Client: My target is peptidoglycan-N-acetylglucosamine deacetylase: MSFYWIKTNALIKTYFSNYIWDLPNKNNCIYLTFDDGPTPEITEWVLELLKKENIKATFFCIGKNIQAQPELFKQLVNEGHTVGNHTNDHYNGWKNSEEIYLENTKKCDAIISQNTGKQPYLFRPPYGRIKKGQAKKIKELGYKIIMWDVLSADFDTQITPEKCLNNVISSVQSGSIIVFHDSLKAEKNLKYALPKTIDYLKQKGFTFEVIPR

My starting design is a 72-residue minibinder: MSEIDNLEPLSKEFYRLMARAIKLAVRQGSLAEHKALQREFNEFFKRNGRKTISFKTFMADMAQFYEIFKDV

Here is the predicted structure of the unmutated complex.
Amino acid sequence: MSFYWIKTNALIKTYFSNYIWDLPNKNNCIYLTFDDGPTPEITEWVLELLKKENIKATFFCIGKNIQAQPELFKQLVNEGHTVGNHTNDHYNGWKNSEEIYLENTKKCDAIISQNTGKQPYLFRPPYGRIKKGQAKKIKELGYKIIMWDVLSADFDTQITPEKCLNNVISSVQSGSIIVFHDSLKAEKNLKYALPKTIDYLKQKGFTFEVIPR
Amino acid sequence: MSEIDNLEPLSKEFYRLMARAIKLAVRQGSLAEHKALQREFNEFFKRNGRKTISFKTFMADMAQFYEIFKDV
Repeated sequence: MSFYWIKTNALIKTYFSNYIWDLPNKNNCIYLTFDDGPTPEITEWVLELLKKENIKATFFCIGKNIQAQPELFKQLVNEGHTVGNHTNDHYNGWKNSEEIYLENTKKCDAIISQNTGKQPYLFRPPYGRIKKGQAKKIKELGYKIIMWDVLSADFDTQITPEKCLNNVISSVQSGSIIVFHDSLKAEKNLKYALPKTIDYLKQKGFTFEVIPR
Repeated sequence: MSEIDNLEPLSKEFYRLMARAIKLAVRQGSLAEHKALQREFNEFFKRNGRKTISFKTFMADMAQFYEIFKDV
């Protein structure tokens, strides 16, 4: 298991200021994001919850998962959510050459474009792992590179669902980009933490938006 | 080194500054030590074309480092 952090500190955000870590605002607006979908049943559950709560979110989808679930992907888009590129095969940028990484990203780009008729403009590197040269090439394709302010760590089967919830509610602030995963590995923690996160944030006066263009 | 970061590999200088920040936070060093280190970060950021961070922001990060690493 790789190292990760929950709340991104200002030193990291400043060092990597060419990436988007948050979207500061005075309106208590936050940005729910979901990585690794679309996943049968799990993404459907997320979409049902978000519809019930009248929330729009941003989904960073894996190209091969879109190809496996094209109707679920179309449903996600038709329900008003924004989509971003998460590579075709969930590649770790630290373990792949610039050329291999870029080709995998372009494959996902084409799949999103073919299924939406629109060019995607949001990218999140799997594991948050990307090299400087990869990032430059991806930005040259027209992407904004979206990182996070708060990571739920819902994918971590070694933490309790309550810890997953507390990771989010203890760290969130106006402008937070928050990461959950609509994936099989995250399902247990996600299904506990996400509804309670939404309930908490609404009670605290936060609103929810998609990450803008 | 690649397995300890979630992002592109950090410069050796930035990595060393971060390690010093974590150690300073955990041992709860003096205010003067915190101000000196914050200035070193800002000198680094300026050399690398980045904006600087305020002392208030730096101290918020240091409090977070203490909570994360105090028992490590």

How does it sit?

Consultant: Its three helices gather around the target's Leu11, Ile12 and Tyr15, covering them with binder Phe14, Met18, Phe41, Phe44, Phe45, Phe58 and Phe65. Binder Ser11, Arg50, Asp61 and Gln64 hydrogen-bond to the target backbone. All structures and binding changes here are computed, and none is confirmed by measurement.

Client: Binder Leu7, in a loop, rests against target Phe16. What does Leu7 to Trp do?

Consultant: Predicted affinity decreases sharply, and no reliable binding pose emerges. The larger ring may not fit there.

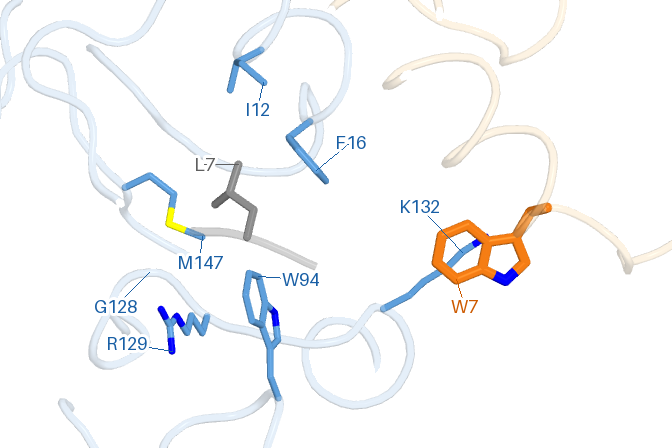
Leu7 to Trp, overlaid on the earlier pose near target Phe16, Trp94 and Arg129, with the old side chain gray, the new one orange and target residues blue. The close-ups each come from a single predicted structure, whose polar contacts are dashed; a bond that most other predictions lack is treated as absent in the text.

Client: In helix 1, binder Phe14 touches target Ile12 and Tyr15. What about Phe14 to Trp?

Consultant: Predicted affinity increases, making this mutant the baseline. Trp also reaches target Leu11, so broader hydrophobic coverage probably helps. As the pose shifts, binder Gln64 gains a hydrogen bond to target Asn9, while binder Leu10 and Met18 ease off target Tyr15 and Ile12, respectively.

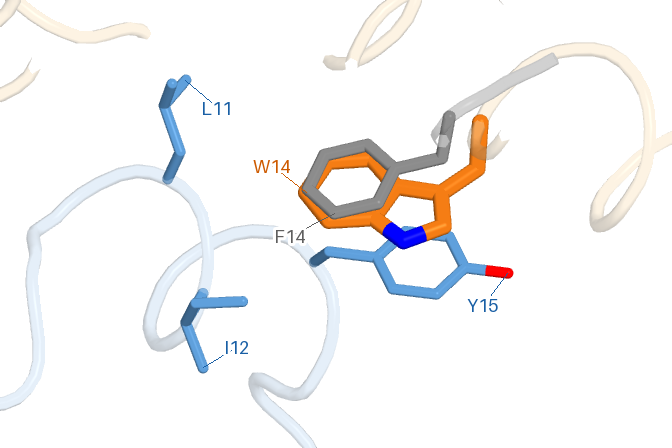
Phe14 to Trp, with target Leu11, Ile12 and Tyr15.

Client: In helix 3, binder Phe58 touches target Leu11, and binder Asp61 hydrogen-bonds to the backbone of target Ala10 and Leu11. Suppose we combine Phe58 to Met with Asp61 to Phe?

Consultant: There is a large decrease in predicted affinity, with no dependable pose. Phe cannot supply those hydrogen bonds, a plausible cause, though the two mutations aren't separated.

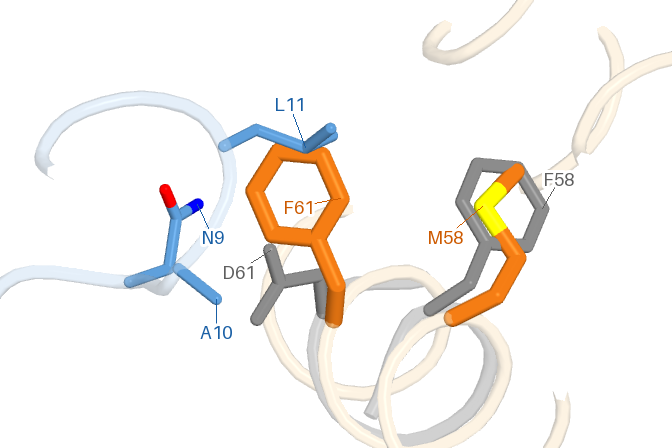
Phe58 to Met and Asp61 to Phe, overlaid on the earlier pose beside target Asn9, Ala10 and Leu11.

Client: Binder Leu10, early in helix 1, now only grazes target Tyr15. How does Leu10 to Pro fare?

Consultant: Predicted affinity decreases. Pro brushes target Tyr15 and Phe16 in a shifted pose. Binder Leu7 gains contact with target Phe16, but binder Glu8 loses a salt bridge to target Lys132. Proline's rigidity may reposition the preceding loop.

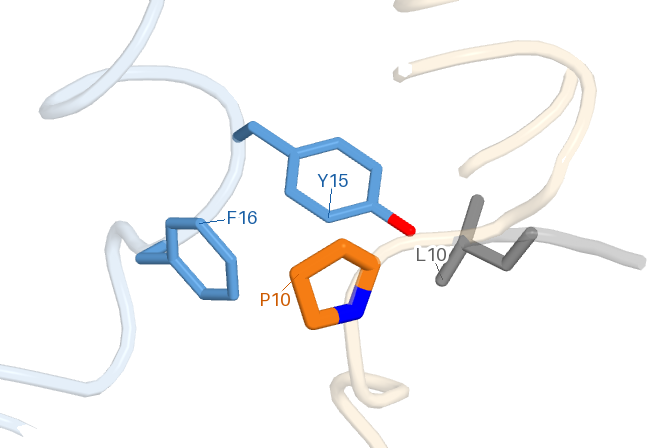
Leu10 to Pro near target Tyr15 and Phe16, with the old binder overlaid on the new pose.

Client: Binder Val26, in helix 1, has no consistent target contact. And Val26 to Leu?

Consultant: Predicted affinity decreases steeply, leaving the pose uncertain. Interface contacts don't explain this.

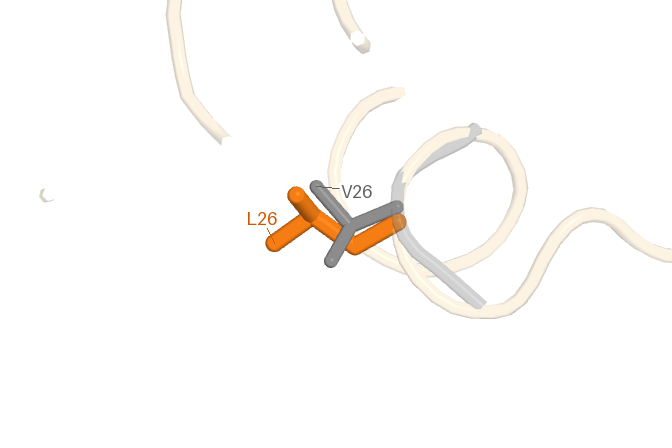
Val26 to Leu, overlaid on the earlier pose with no target residue nearby.

Client: Binder Trp14 covers target Leu11, Ile12 and Tyr15. What happens with Trp14 to Val?

Consultant: It decreases predicted affinity. The pose moves, with Val touching target Thr14 and Tyr15. Binder Phe44 loses target Tyr15, binder Phe45 loses target Leu11, and binder Arg50 nears the like-charged target Lys13. Val is probably too small to fill the ring's place.

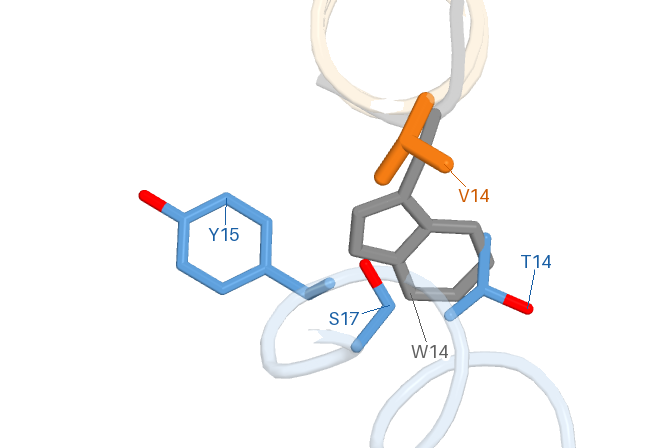
Trp14 to Val near target Thr14, Tyr15 and Ser17, with the old binder overlaid on the new pose.

Client: And Trp14 to Tyr, against that same patch?

Consultant: Predicted affinity decreases greatly, and the binder finds no convincing placement. Since Phe is accommodated here, the likely problem is burying Tyr's hydroxyl among nonpolar groups.

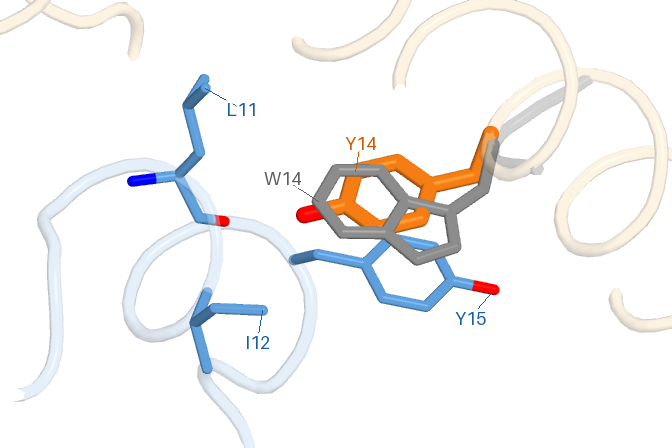
Trp14 to Tyr, overlaid on the earlier pose beside target Leu11, Ile12 and Tyr15.

Client: Binder Glu8, in the loop, forms a salt bridge with target Lys132. What comes of Glu8 to Asp?

Consultant: Predicted affinity increases, and the baseline now carries Asp8 and Trp14. The shorter Asp makes no lasting target contact, but binder Leu10 settles back against target Tyr15, so the benefit may be indirect.

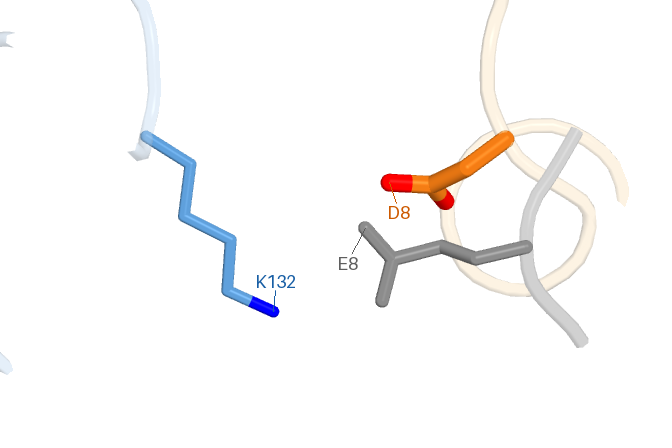
Glu8 to Asp, with target Lys132.

Client: Binder Phe69, in helix 3, lies against target Phe3. What about Phe69 to Leu?

Consultant: A large decrease in predicted affinity follows, without a trustworthy pose. Leu is hydrophobic too, but may not replace a broad aromatic contact.

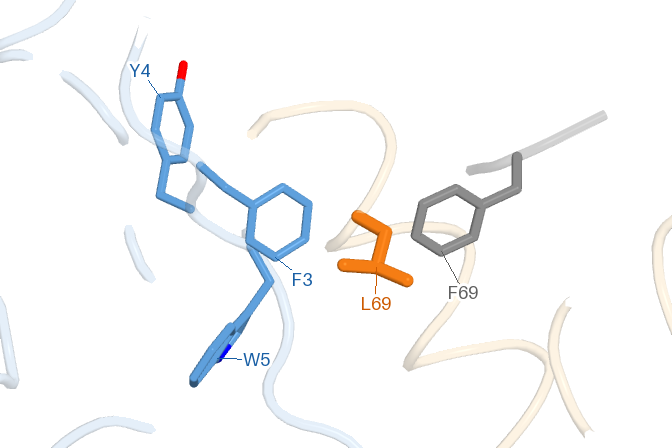
Phe69 to Leu, overlaid on the earlier pose near target Phe3, Tyr4 and Trp5.

Client: Binder Asp61 sits against target Asn9 and bonds to the backbone just beyond it. How about Asp61 to Glu?

Consultant: Predicted affinity decreases sharply, and the pose is unresolved. The charge is unchanged, so the extra length probably spoils the hydrogen-bond geometry.

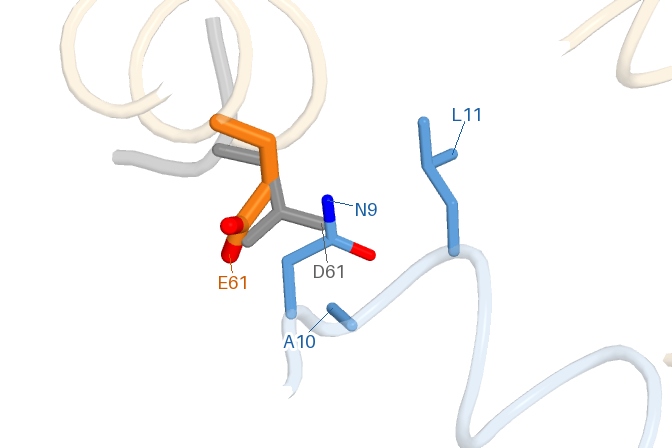
Asp61 to Glu, with target Asn9, Ala10 and Leu11.

Client: And Asp61 to His, facing that same backbone?

Consultant: Again predicted affinity decreases greatly, with no reliable placement. Backbone amides at the start of a helix welcome a short carboxylate, and His probably cannot cap the target helix as Asp appears to.

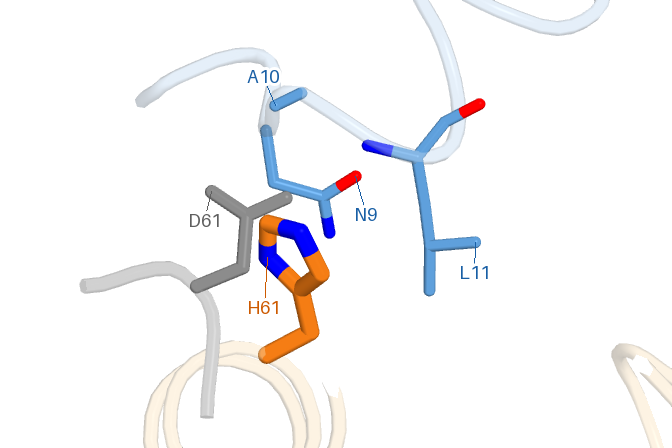
Asp61 to His, with target Asn9, Ala10 and Leu11.

Client: With Asp8 present, binder Leu10 leans on target Tyr15. What does Leu10 to Pro do here?

Consultant: It increases predicted affinity, so Pro10 joins the baseline. Pro only skims target Tyr15, and the contacts don't explain the gain. The same mutation is unfavorable alongside binder Glu8, suggesting that its effect depends on the neighboring loop.

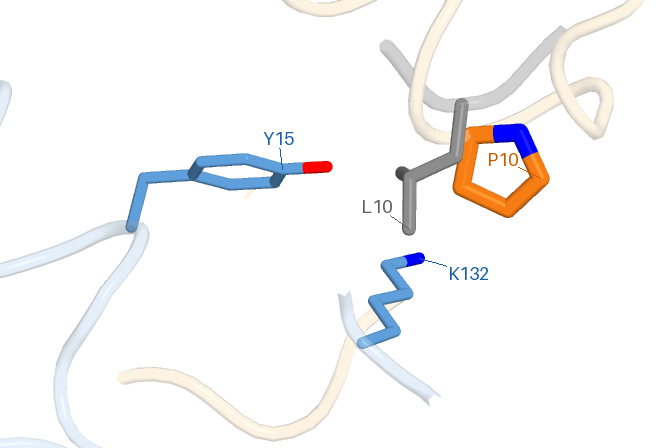
Leu10 to Pro, with target Tyr15 and Lys132.

Client: Binder Trp14 now touches target Leu11, Ile12, Tyr15 and Phe16, while binder Phe65, in helix 3, meets target Asn9 and Leu11. What about Trp14 to Asp with Phe65 to His?

Consultant: Predicted affinity decreases steeply, and no clear pose remains. Both mutations bring polar groups to a hydrophobic patch, which is probably costly, but neither can be blamed alone.

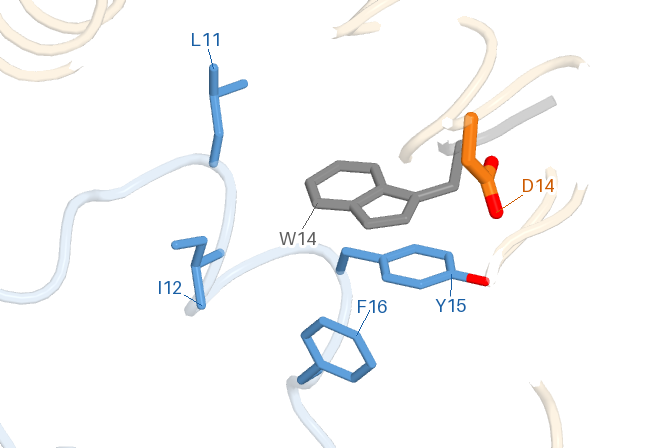
Trp14 to Asp, overlaid on the earlier pose beside target Leu11, Ile12, Tyr15 and Phe16.

Client: Returning to the binder ring against target Phe3, how does Phe69 to Val fare?

Consultant: The decrease in predicted affinity is large. Val keeps no stable target contact and the pose shifts, separating binder Asp61 and Phe65 from their packing partners, target Ala10 and Asn9. As with Leu, the ring's reach seems to be missed.

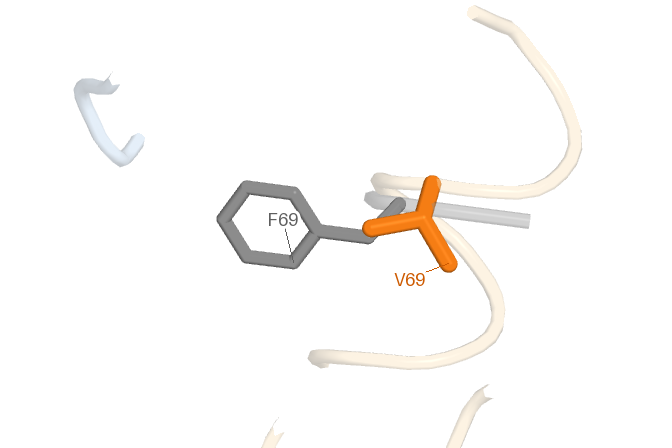
Phe69 to Val, with the old binder overlaid on the new pose and no target residue nearby.

Client: Binder Trp14 still covers its hydrophobic patch, and binder Ile68, in helix 3, hardly reaches target Phe3. Suppose we pair Trp14 to Phe with Ile68 to Gln?

Consultant: Predicted affinity increases greatly, and both mutations enter the baseline. Phe keeps Trp's partners, while Gln hydrogen-bonds to the backbone of target Tyr4. Binder Glu3 and Ile4 gain contact with target Trp94, and Glu3 forms a salt bridge with target Arg129. Binder Gln64 loses its bond to target Asn9, and binder Asp8 loses a salt bridge that the preceding baseline makes to target Lys132. Gln's new bond may contribute, but neither mutation is isolated in this background.

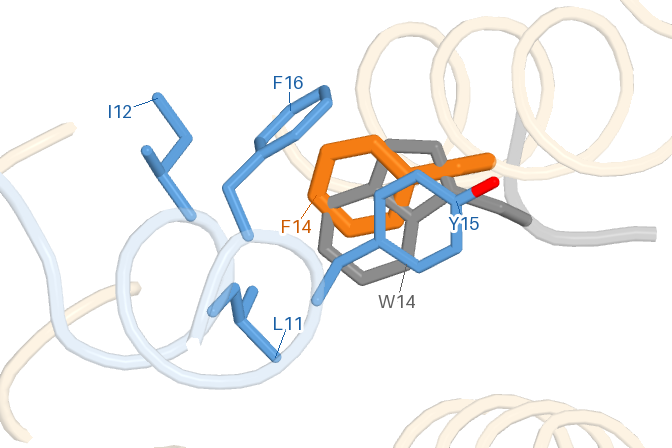
Trp14 to Phe, with target Leu11, Ile12, Tyr15 and Phe16.

Client: Binder Phe44, in helix 2, contacts target Tyr15. What about Phe44 to Leu?

Consultant: Predicted affinity is essentially unchanged, so the baseline keeps Phe44. Leu still touches target Tyr15, suggesting that a nonaromatic hydrophobe suffices. Binder Pro10 gains a backbone hydrogen bond to that tyrosine, while binder Arg50 loses contact with target Thr14.

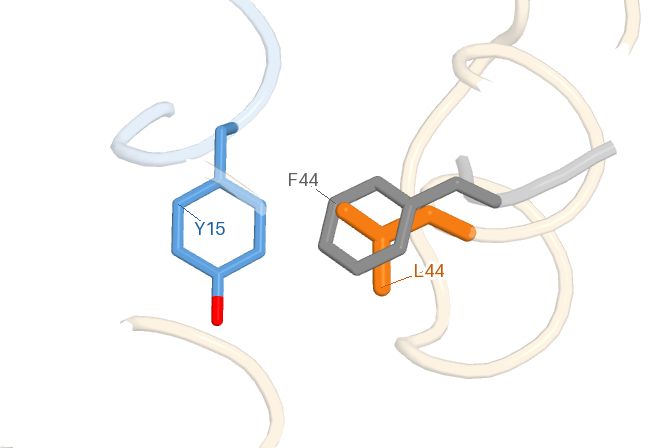
Phe44 to Leu, with target Tyr15.

Client: Which design comes out best overall?

Consultant: The one carrying Glu8 to Asp, Leu10 to Pro and Ile68 to Gln, with its original Phe14 restored. Its predicted affinity is far above the start's, and its interface is modelled with confidence.

Its sequence is: MSEIDNLDPPSKEFYRLMARAIKLAVRQGSLAEHKALQREFNEFFKRNGRKTISFKTFMADMAQFYEQFKDV

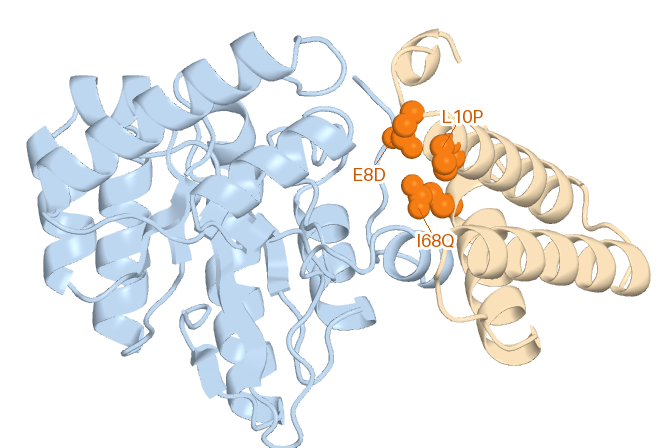
The whole final complex, with the target pale blue, the binder pale orange and side chains that differ from the start as orange spheres.

Client: So what does this target want from a binder?

Consultant: The predictions favor a hydrophobic cradle around target Leu11, Ile12 and Tyr15, edged by hydrogen bonds to the target backbone. On the binder, that means Phe or Trp at 14, Asp at 61, and Phe at 69 against target Phe3, while 44 accepts Phe or Leu. They also favor Gln68 paired with Phe14, and Asp8, with Pro10 once Asp8 is present. They disfavor small or polar residues at 14, longer or bulkier ones at 61, smaller aliphatics at 69, Trp at 7, and Leu at 26, even though that position lies away from the interface.